Interviewer: Which surface of the YbjN domain-containing protein from Arcanobacterium does this nanobody cover? Here are the two chains, numbered sequentially from the first residue rather than by an antibody scheme.
Target: MAWFKKNKDTLTPSPVTIERVKQVFDNNEWTFDVDEERDNTLLTGFDGRFTVVRLIEESNILTIATYGTGAILPAERFGEALAWANNWNKETVFGTAHPHVDDDNDLIMNVDVSFPLEAGATDEQLERYVGLSVSLNVQAIDKYIEDLQIPQPEQNENE
Starting nanobody: EVQLVESGGGLVQPGGSLRLSCAASGRTLGLSAMAWFRQAPGQEREFVAGINLLKGKTLYADSVRGRFTNSRDNSKNTLYLQMNSLRAEDTAVYYCAAKGYRNTGPIDDPNGMDYWGQGTLVTVSS

A model of the two together, with the target as the first chain:
């Protein structure tokens, strides 16, 4: 019994739902909030990097977007960040980096990945898609910080 | 569905110190900023100090720079305001405010905040 026992449901692709994504988080004991304003959206953080996980219901596309939390550059360095992102995107199969200048004229690097899942996914595939994405997104941000020698905010406001 | 609860207000003499706390609870993972505002009688709410959680930046109003210090407990969603060298003009109700990550406006605009606490009174008087 034990050596033949496979859960056929875990080996057969099933429709992807936000509830199945929540189950991935629960299985890994990852904390998250459900976004109250945007359907099928989970809010979380990995290694201090704010991350938004969203299932676009119409197309069944799962997106995982990680913010370059704490990695701010002045807007005048946009060209430098853009060149870094272009090189990263050229050499990396997974995780697309893009710089953004916000209304405060601060430059932030975001990294995202999307999966078209209208054909479904197994539980193992879904676990791997989410886990790999957050790991690679955080790695991209860490590399960006290292390569551009970006000052990190510290807990030195009360030393 | 975020609740903010301020504490630590009270009566203090000029030159004294006071520490305010703002505890955030509920769905806090989506917050992008937390800030302190204050309102004296007959005046509009004004920005005091804040932290942009996504950028890791702290900001201070010019009137409090060097006297007030923001800090945060990383293990609790609690923002602190250490107020030193207090003056009579610091007398006000102090409000904690926060905004969600989809709200991209500046943290020093009271009209742009999504969540507000009930306030805590600080009186600086001899």
């Amino acid at each position: 019994m034990a050596w033949f026992k496979k859960n056929k449901d875990t080996l057969t692709p099933s429709p992807v739902t936000i509830e199945r994504v929540k189950q991935v988080f629960d299985n890994n004991e990852w904390t998250f909030d459900v976004d109250e304003e945007r359907d099928n959206t989970l809010l979380t953080g990995f290694d201090g990097r704010f991350t938004v996980v969203r299932l676009i219901e119409e197309s069944n596309i799962l997106t995982i977007a990680t913010y370059g939390t704490g990695a701010i550059l002045p807007a005048e360095r946009f060209g430098e960040a853009l060149a870094w992102a272009n090189n990263w995107n050229k050499e990396t199969v997974f995780g697309t980096a893009h710089p953004h200048v916000d209304d405060d004229n601060d430059l932030i690097m975001n990294v995202d990945v999307s999966f078209p899942l209208e054909a479904g996914a197994t539980d193992e595939q879904l676990e791997r898609y989410v886990g790999l994405s957050v790991s690679l997104n955080v790695q991209a941000i860490d590399k960006y910080i290292e390569d551009l020698q970006i000052p990190q905010p510290e807990q030195n406001e009360n030393e | 569905e975020v609740q903010l609860v301020e504490s630590g207000g009270g009566l203090v003499q000029p030159g004294g110190s006071l520490r305010l706390s703002c505890a955030a609870s509920g769905r806090t993972l989506g917050l992008s900023a937390m800030a302190w505002f204050r309102q004296a009688p007959g005046q509009e709410r004004e920005f005091v100090a804040g932290i942009n959680l996504l950028k890791g930046k702290t900001l201070y109003a010019d009137s409090v720079r060097g006297r007030f210090t923001n800090s945060r407990d990383n293990s609790k969603n609690t923002l602190y305001l250490q107020m030193n060298s207090l003056r009579a003009e610091d007398t006000a109700v102090y409000y904690c405010a926060a905004k969600g990550y989809r709200n991209t406006g500046p943290i020093d605009d009271p009209n742009g905040m999504d969540y507000w606490g009930q306030g805590t009174l600080v009186t600086v008087s001899s």

Designer: It covers a strongly acidic patch with a greasy centre. The target's D33, D35, E36 and E37 line one side, D102, D104 and D106 the other, and F50, V52, Y67, I72 and I108 lie between them. On the binder, R27, K55, K57 and R102 face the acids, while L54 and Y101 cover the nonpolar middle. Everything said here about structure or binding is a model's prediction, and none of it has been measured.

Interviewer: Take R27F+L54D first. What do the original residues do?

Designer: The binder's R27 forms a salt bridge with the target's E36, and its side chain hydrogen-bonds to the backbone of V34. L54 sits against F50 and Y67. With both mutations, predicted binding is much weaker. The model settles on no reliable arrangement, so new contacts can't be read. The likely reason is charge: the variant removes a positive residue and adds a negative one facing an acidic target. The two effects can't be separated, and the template stays as it was.

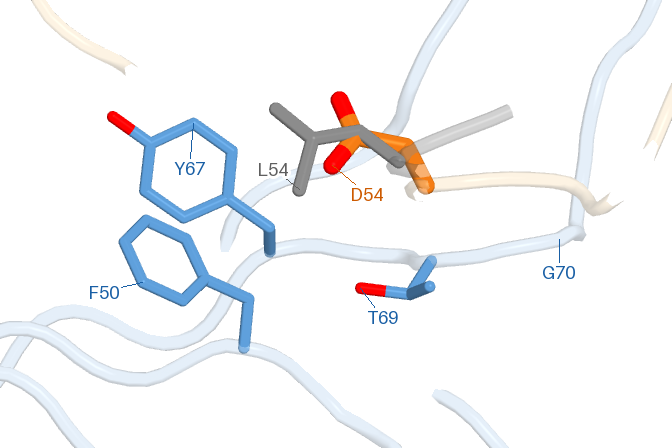
L54D laid onto the earlier design's pose, near the target's F50, Y67, T69 and G70, with the old side chain gray, the new one orange and the target blue. Throughout, dashed lines are the polar contacts of just the one model drawn; the discussion ignores those that don't recur across predictions.

Interviewer: And Y101K+T104S, in CDR3?

Designer: Y101 hydrogen-bonds to the target's D35 and lies against L43, F50 and V52, whereas T104 only grazes D103. Predicted binding is again much weaker, and again there is no trustworthy pose. Lysine lacks the aromatic ring that covers those nonpolar residues, which probably matters more than the small change at 104, though the pair was never split. The template is unchanged.

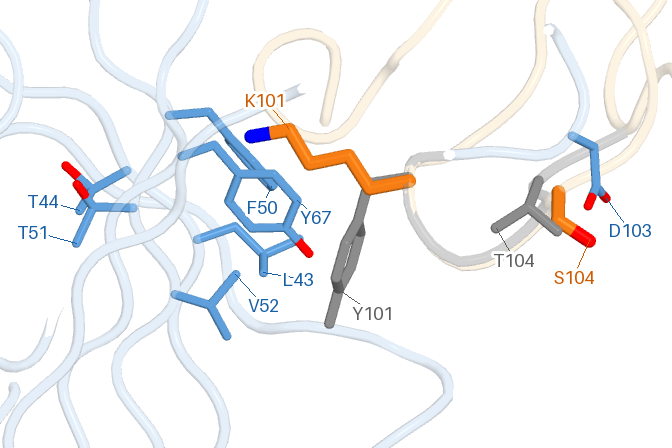
Y101K and T104S laid onto the earlier design's pose, near the target's L43, T44, F50, T51, V52, Y67 and D103.

Interviewer: What about R27K+P106R? One swaps a positive residue for another, and the other adds a charge.

Designer: R27 has the contacts already described, and P106 just brushes the target's D104. This variant's predicted binding is stronger, so both mutations join the template. K27 still rests on D33 and E36 and keeps its hydrogen bond to the backbone of V34, but the salt bridge with E36 is gone. R106 makes no lasting contact. The listed contacts don't explain the gain, and it can't be assigned to either mutation.

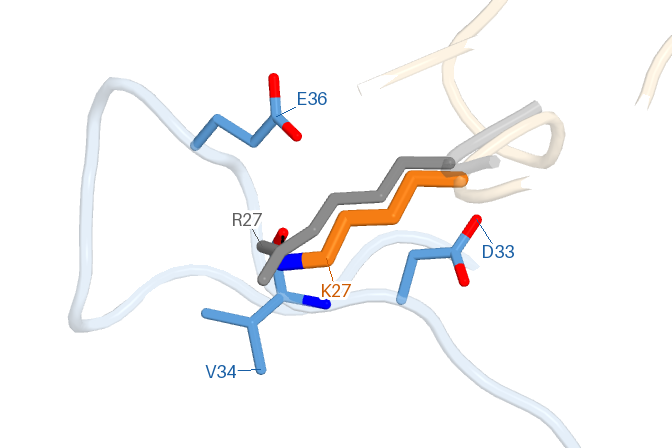
R27K beside the target's D33, V34 and E36.

Interviewer: Next is L29M+R102V.

Designer: L29 packs against the target's T31, F32 and D33, and its backbone hydrogen-bonds to D33. R102 holds salt bridges with D35 and E37. Predicted binding drops sharply, and the template stays. M29 keeps all of its predecessor's contacts and adds L43, while V102 touches only E37. Losing the positive charge between two acids is the likelier cause, although the mutations came together.

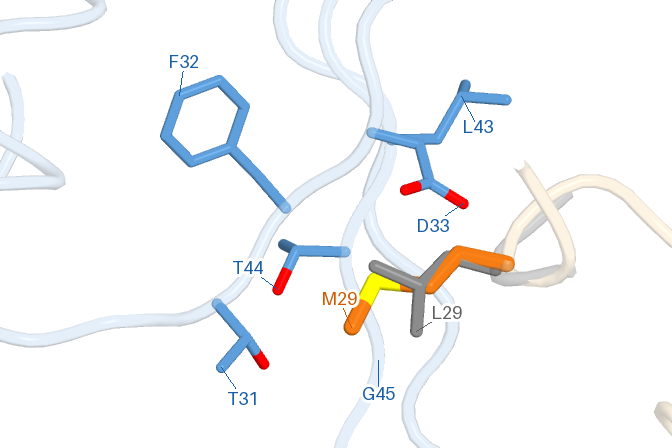
L29M beside the target's T31, F32, D33, L43, T44 and G45.

Interviewer: Now a single mutation, G56A. Is there much at that position?

Designer: Very little: G56 lightly meets the target's G70. With alanine, predicted binding is stronger, and G56A is carried forward. A56 now also makes light contact with T69 and P153. A little extra nonpolar surface is a plausible reason.

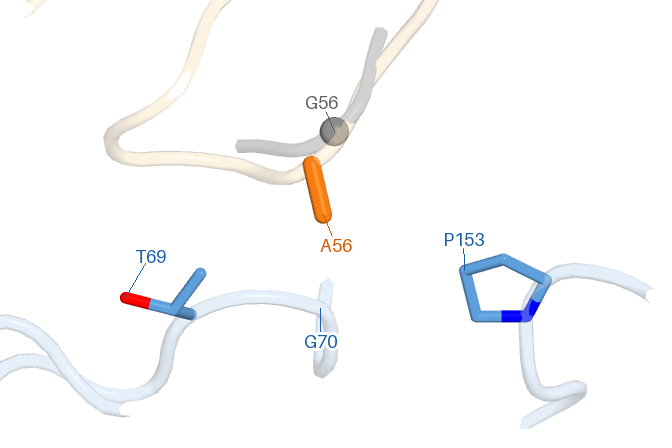
G56A beside the target's T69, G70 and P153.

Interviewer: Then the same position grows further, in A56L+G100H.

Designer: A56 has those light contacts, and G100 has no lasting one. The variant is predicted to bind more strongly than the template, and both mutations are kept. L56 now packs firmly against T69, G70 and P153, while H100 skims D35 and L43. Nearby, K57 gains contact with I72. The larger nonpolar side chain at 56 probably helps, but H100 may contribute too.

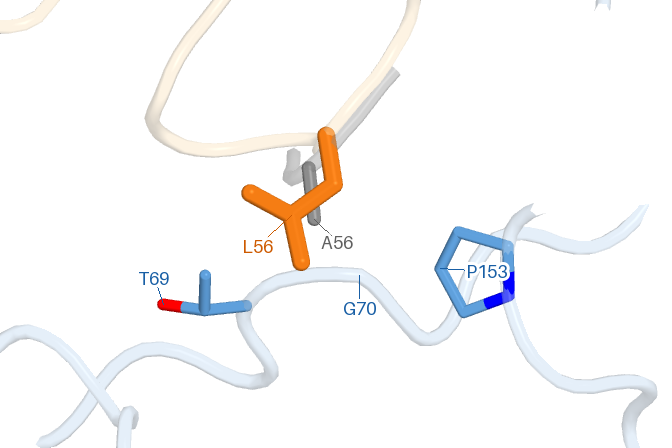
A56L beside the target's T69, G70 and P153.

Interviewer: Does L56V+T58N, a smaller side chain plus a polar one, change that?

Designer: L56 has the packing just described, and T58 has no steady partner. Predicted binding is about the same, so the template stands. V56 still covers G70 and P153 but loses T69, and N58 only grazes E157. Valine is also nonpolar, which may be why so little changes.

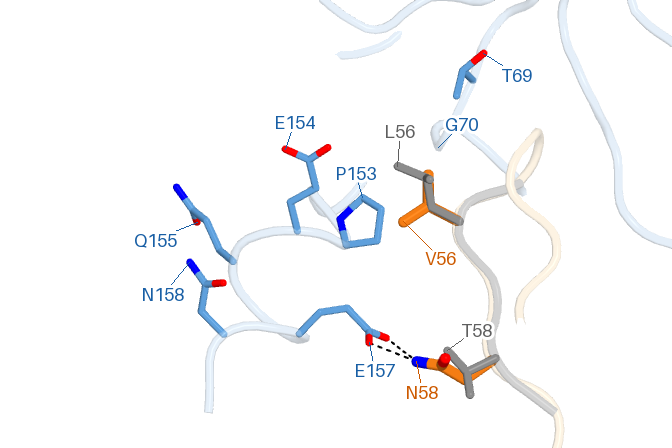
L56V and T58N beside the target's T69, G70, P153, E154, Q155, E157 and N158.

Interviewer: L56G+R102W strips one side chain and enlarges another. What is at stake?

Designer: L56's packing, and R102's salt bridges with the target's D35 and E37. The prediction is much weaker binding, with no dependable pose to inspect. The template remains. Tryptophan is large but uncharged, so it can't replace arginine's pairing with the acids. Loss of the leucine may add to the damage.

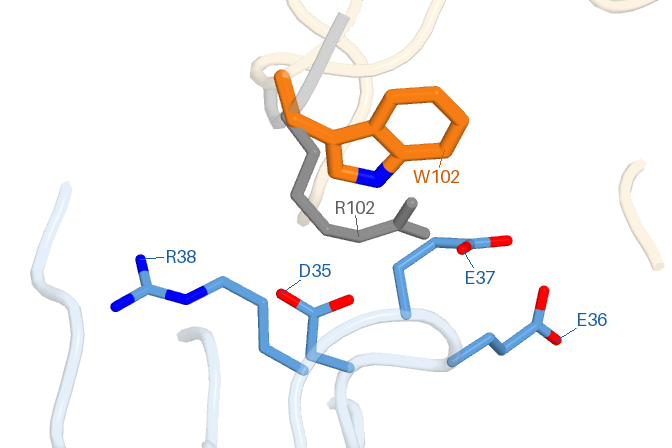
R102W beside the target's D35, E36, E37 and R38.

Interviewer: T58Y comes alone. Can a big aromatic side chain find something to hold?

Designer: T58 has no steady contact to lose. Predicted binding is essentially unchanged, and the template is kept. Y58 finds no lasting partner either, which fits the flat result.

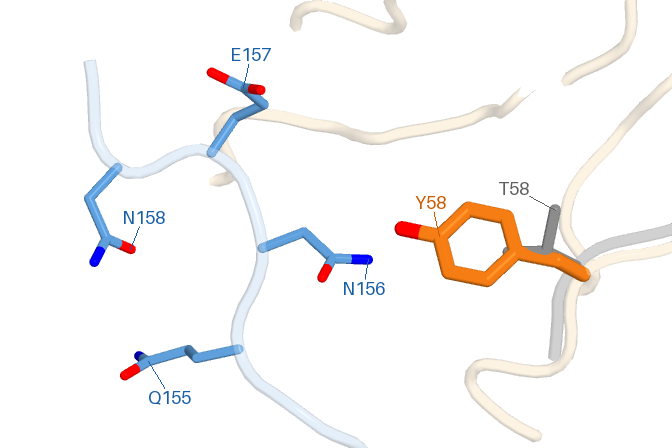
T58Y near the target's Q155, N156, E157 and N158.

Interviewer: What of G30Y+R102K, which keeps the positive charge at 102?

Designer: G30 lightly touches the target's D33, L43 and F50, and R102 bridges D35 and E37. Predicted binding is far weaker, and the model gives no confident placement. The template holds. Since lysine is also positive, lost charge is a poor explanation. Tyrosine's bulk in place of glycine may be the problem, but the pair leaves that open.

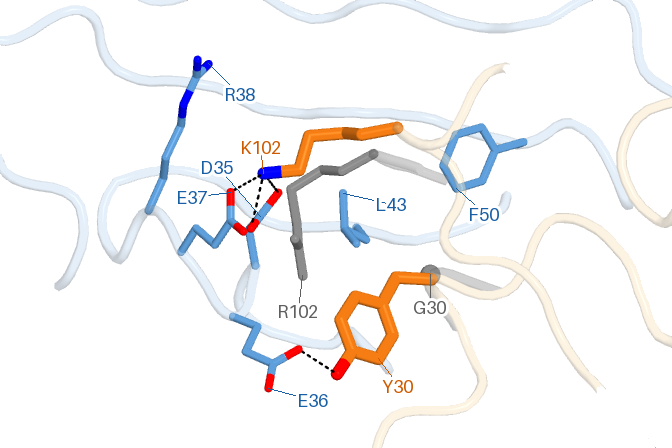
G30Y and R102K near the target's D35, E36, E37, R38, L43 and F50.

Interviewer: L54Y+K57R puts an aromatic ring in the greasy centre.

Designer: L54 packs against the target's F50 and Y67, and its backbone hydrogen-bonds to the backbone of G70. K57 leans on I72 and pairs with D106. The variant is predicted to be a much weaker binder, so the template stays. Y54 keeps the backbone bond but loses both aromatic neighbours. R57 keeps the salt bridge but loses I72. The lost nonpolar contact is a reasonable suspect.

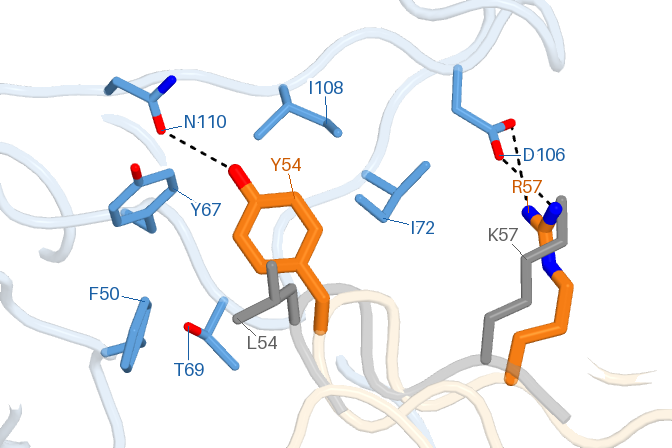
L54Y and K57R near the target's F50, Y67, T69, I72, D106, I108 and N110.

Interviewer: L54Y returns beside a different partner, in L53T+L54Y.

Designer: L53 merely grazes the target's T69, and L54 has the contacts just given. Once more, predicted binding is much weaker and the template is retained. T53 still grazes T69. Y54 keeps F50 and the backbone bond to G70 but loses Y67. Tyrosine, bulkier and more polar than leucine, seems to suit this spot poorly, though neither variant tests it alone.

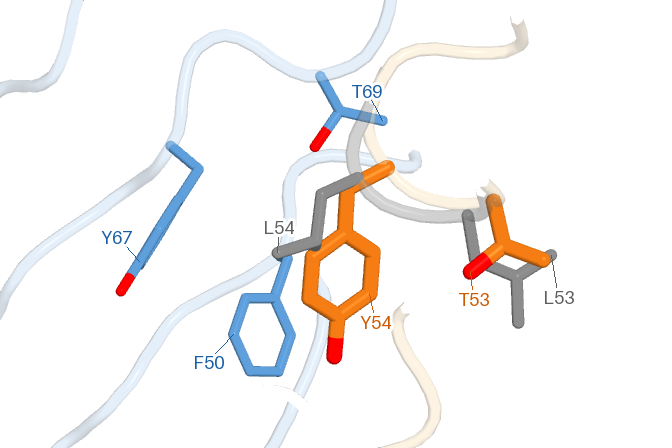
L53T and L54Y near the target's F50, Y67 and T69.

Interviewer: How does K55H+L56P fare?

Designer: K55 forms salt bridges with the target's D102, D104 and D106, and L56 packs on T69, G70 and P153. Predicted binding falls a long way, leaving the template in place. H55 rests on I72 and I108, and its side chain hydrogen-bonds to the backbone of G68, but all three salt bridges are gone. P56 has only slight contact with G70 and P153. Histidine is mostly uncharged at neutral pH, so lost charge pairing is a likely factor, alongside the thinner packing at 56.

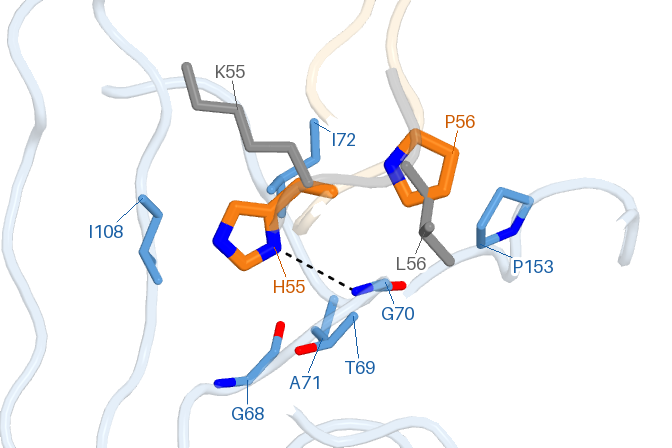
K55H and L56P near the target's G68, T69, G70, A71, I72, I108 and P153.

Interviewer: L29Y+R106P brings a ring to CDR1 and restores proline at 106.

Designer: L29 packs on the target's T31, F32 and D33, while R106 barely reaches D104. There is no real change in predicted binding, so the template stays. Y29 keeps the old contacts, adds L43, T44 and G45, and hydrogen-bonds to T31. P106 has no steady contact. Why the extra contacts bring no gain isn't clear from the model.

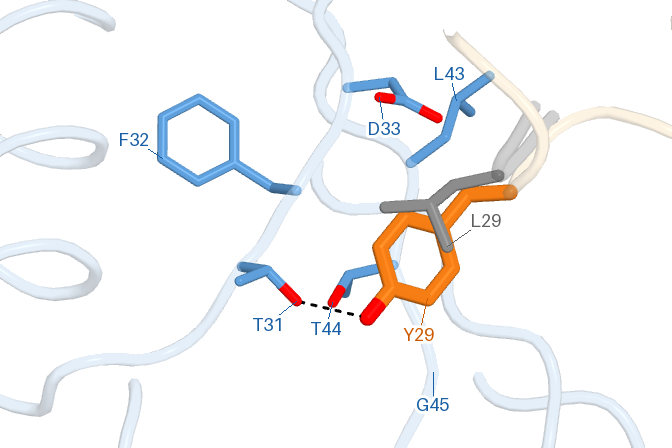
L29Y beside the target's T31, F32, D33, L43, T44 and G45.

Interviewer: And T58A+R102Y?

Designer: T58 touches nothing steadily, and R102 pairs with the target's D35 and E37. Predicted binding is weaker, and the template is kept. A58 also has no partner. Y102 packs on E37 and R38 but has no salt bridge. The missing positive charge is the probable cause, since position 58 has no contact to lose.

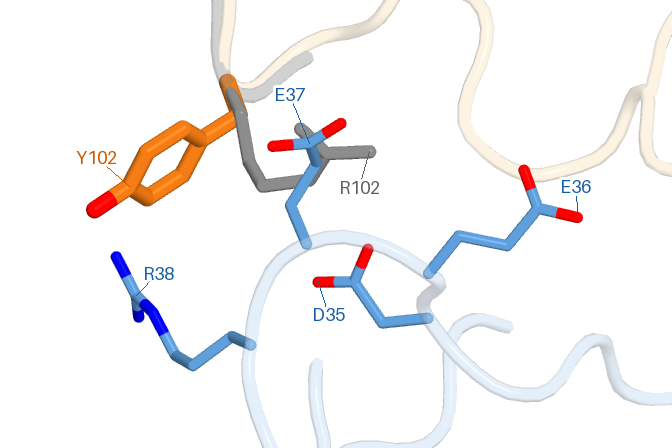
R102Y beside the target's D35, E36, E37 and R38.

Interviewer: L29F+R106I offers another ring at 29.

Designer: The starting contacts are the same as for L29Y+R106P. This time predicted binding is much weaker, and the template is unchanged. F29 also spreads onto L43, T44 and G45, and I106 still brushes D104. Elsewhere, K27 loses its hydrogen bond to the backbone of V34. The contacts don't account for so large a drop.

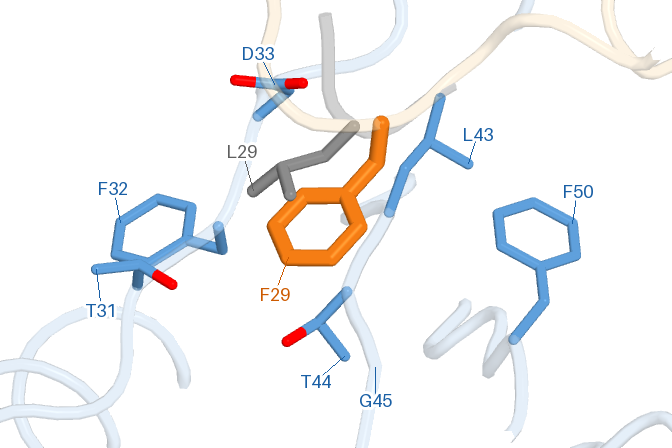
L29F beside the target's T31, F32, D33, L43, T44, G45 and F50.

Interviewer: Last, L56G alone.

Designer: L56 packs on the target's T69, G70 and P153. Without its side chain, predicted binding is weaker, so leucine stays. G56 only grazes T69 and G70. This variant isolates the position, and lost nonpolar contact is the simplest explanation.

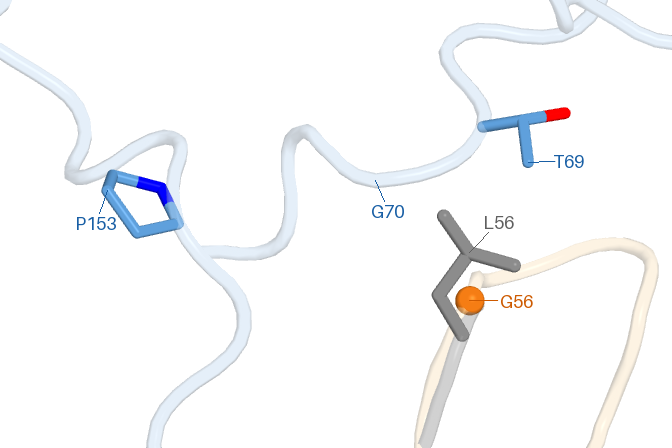
L56G beside the target's T69, G70 and P153.

Interviewer: So which design finishes best?

Designer: The template carrying R27K, G56L, G100H and P106R, whose predicted binding is much stronger than the starting design's.
Final nanobody: EVQLVESGGGLVQPGGSLRLSCAASGKTLGLSAMAWFRQAPGQEREFVAGINLLKLKTLYADSVRGRFTNSRDNSKNTLYLQMNSLRAEDTAVYYCAAKHYRNTGRIDDPNGMDYWGQGTLVTVSS

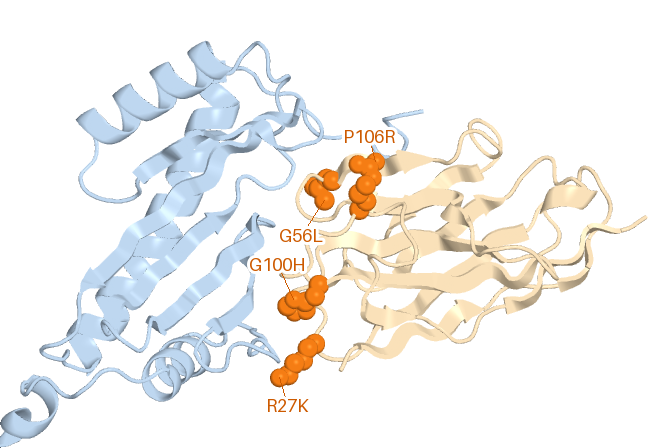
The whole final complex, with the target pale blue, the binder pale orange and the side chains that differ from the start shown as orange spheres.

Interviewer: What does this target want from a binder?

Designer: The predictions favor positive side chains facing its acids, with compact nonpolar ones between. K55 reaches D102, D104 and D106, K57 reaches D106, and R102 reaches D35 and E37. Every variant that changes K55 or R102 is weaker, though always with a second mutation. Lysine at 102 also sits in a poor pair, so charge alone may not be enough there.

At 54, leucine suits F50 and Y67, while aspartate and tyrosine appear only in much weaker pairs. Y101 looks valuable for covering L43 and F50 while bonding to D35, though only one paired variant tests it. Position 56 has the clearest evidence: alanine improves on glycine, and removing leucine hurts. Valine looks tolerable, and proline is doubtful.

At 27, lysine is favored, but only together with P106R. Position 29 is harder to read, since tyrosine is tolerated in one pair while phenylalanine and methionine sit in much weaker ones. Position 58 offers little to gain. Above all, the predictions advise against putting negative charge near the acids, giving up the salt bridges, or trimming the nonpolar contact at 56.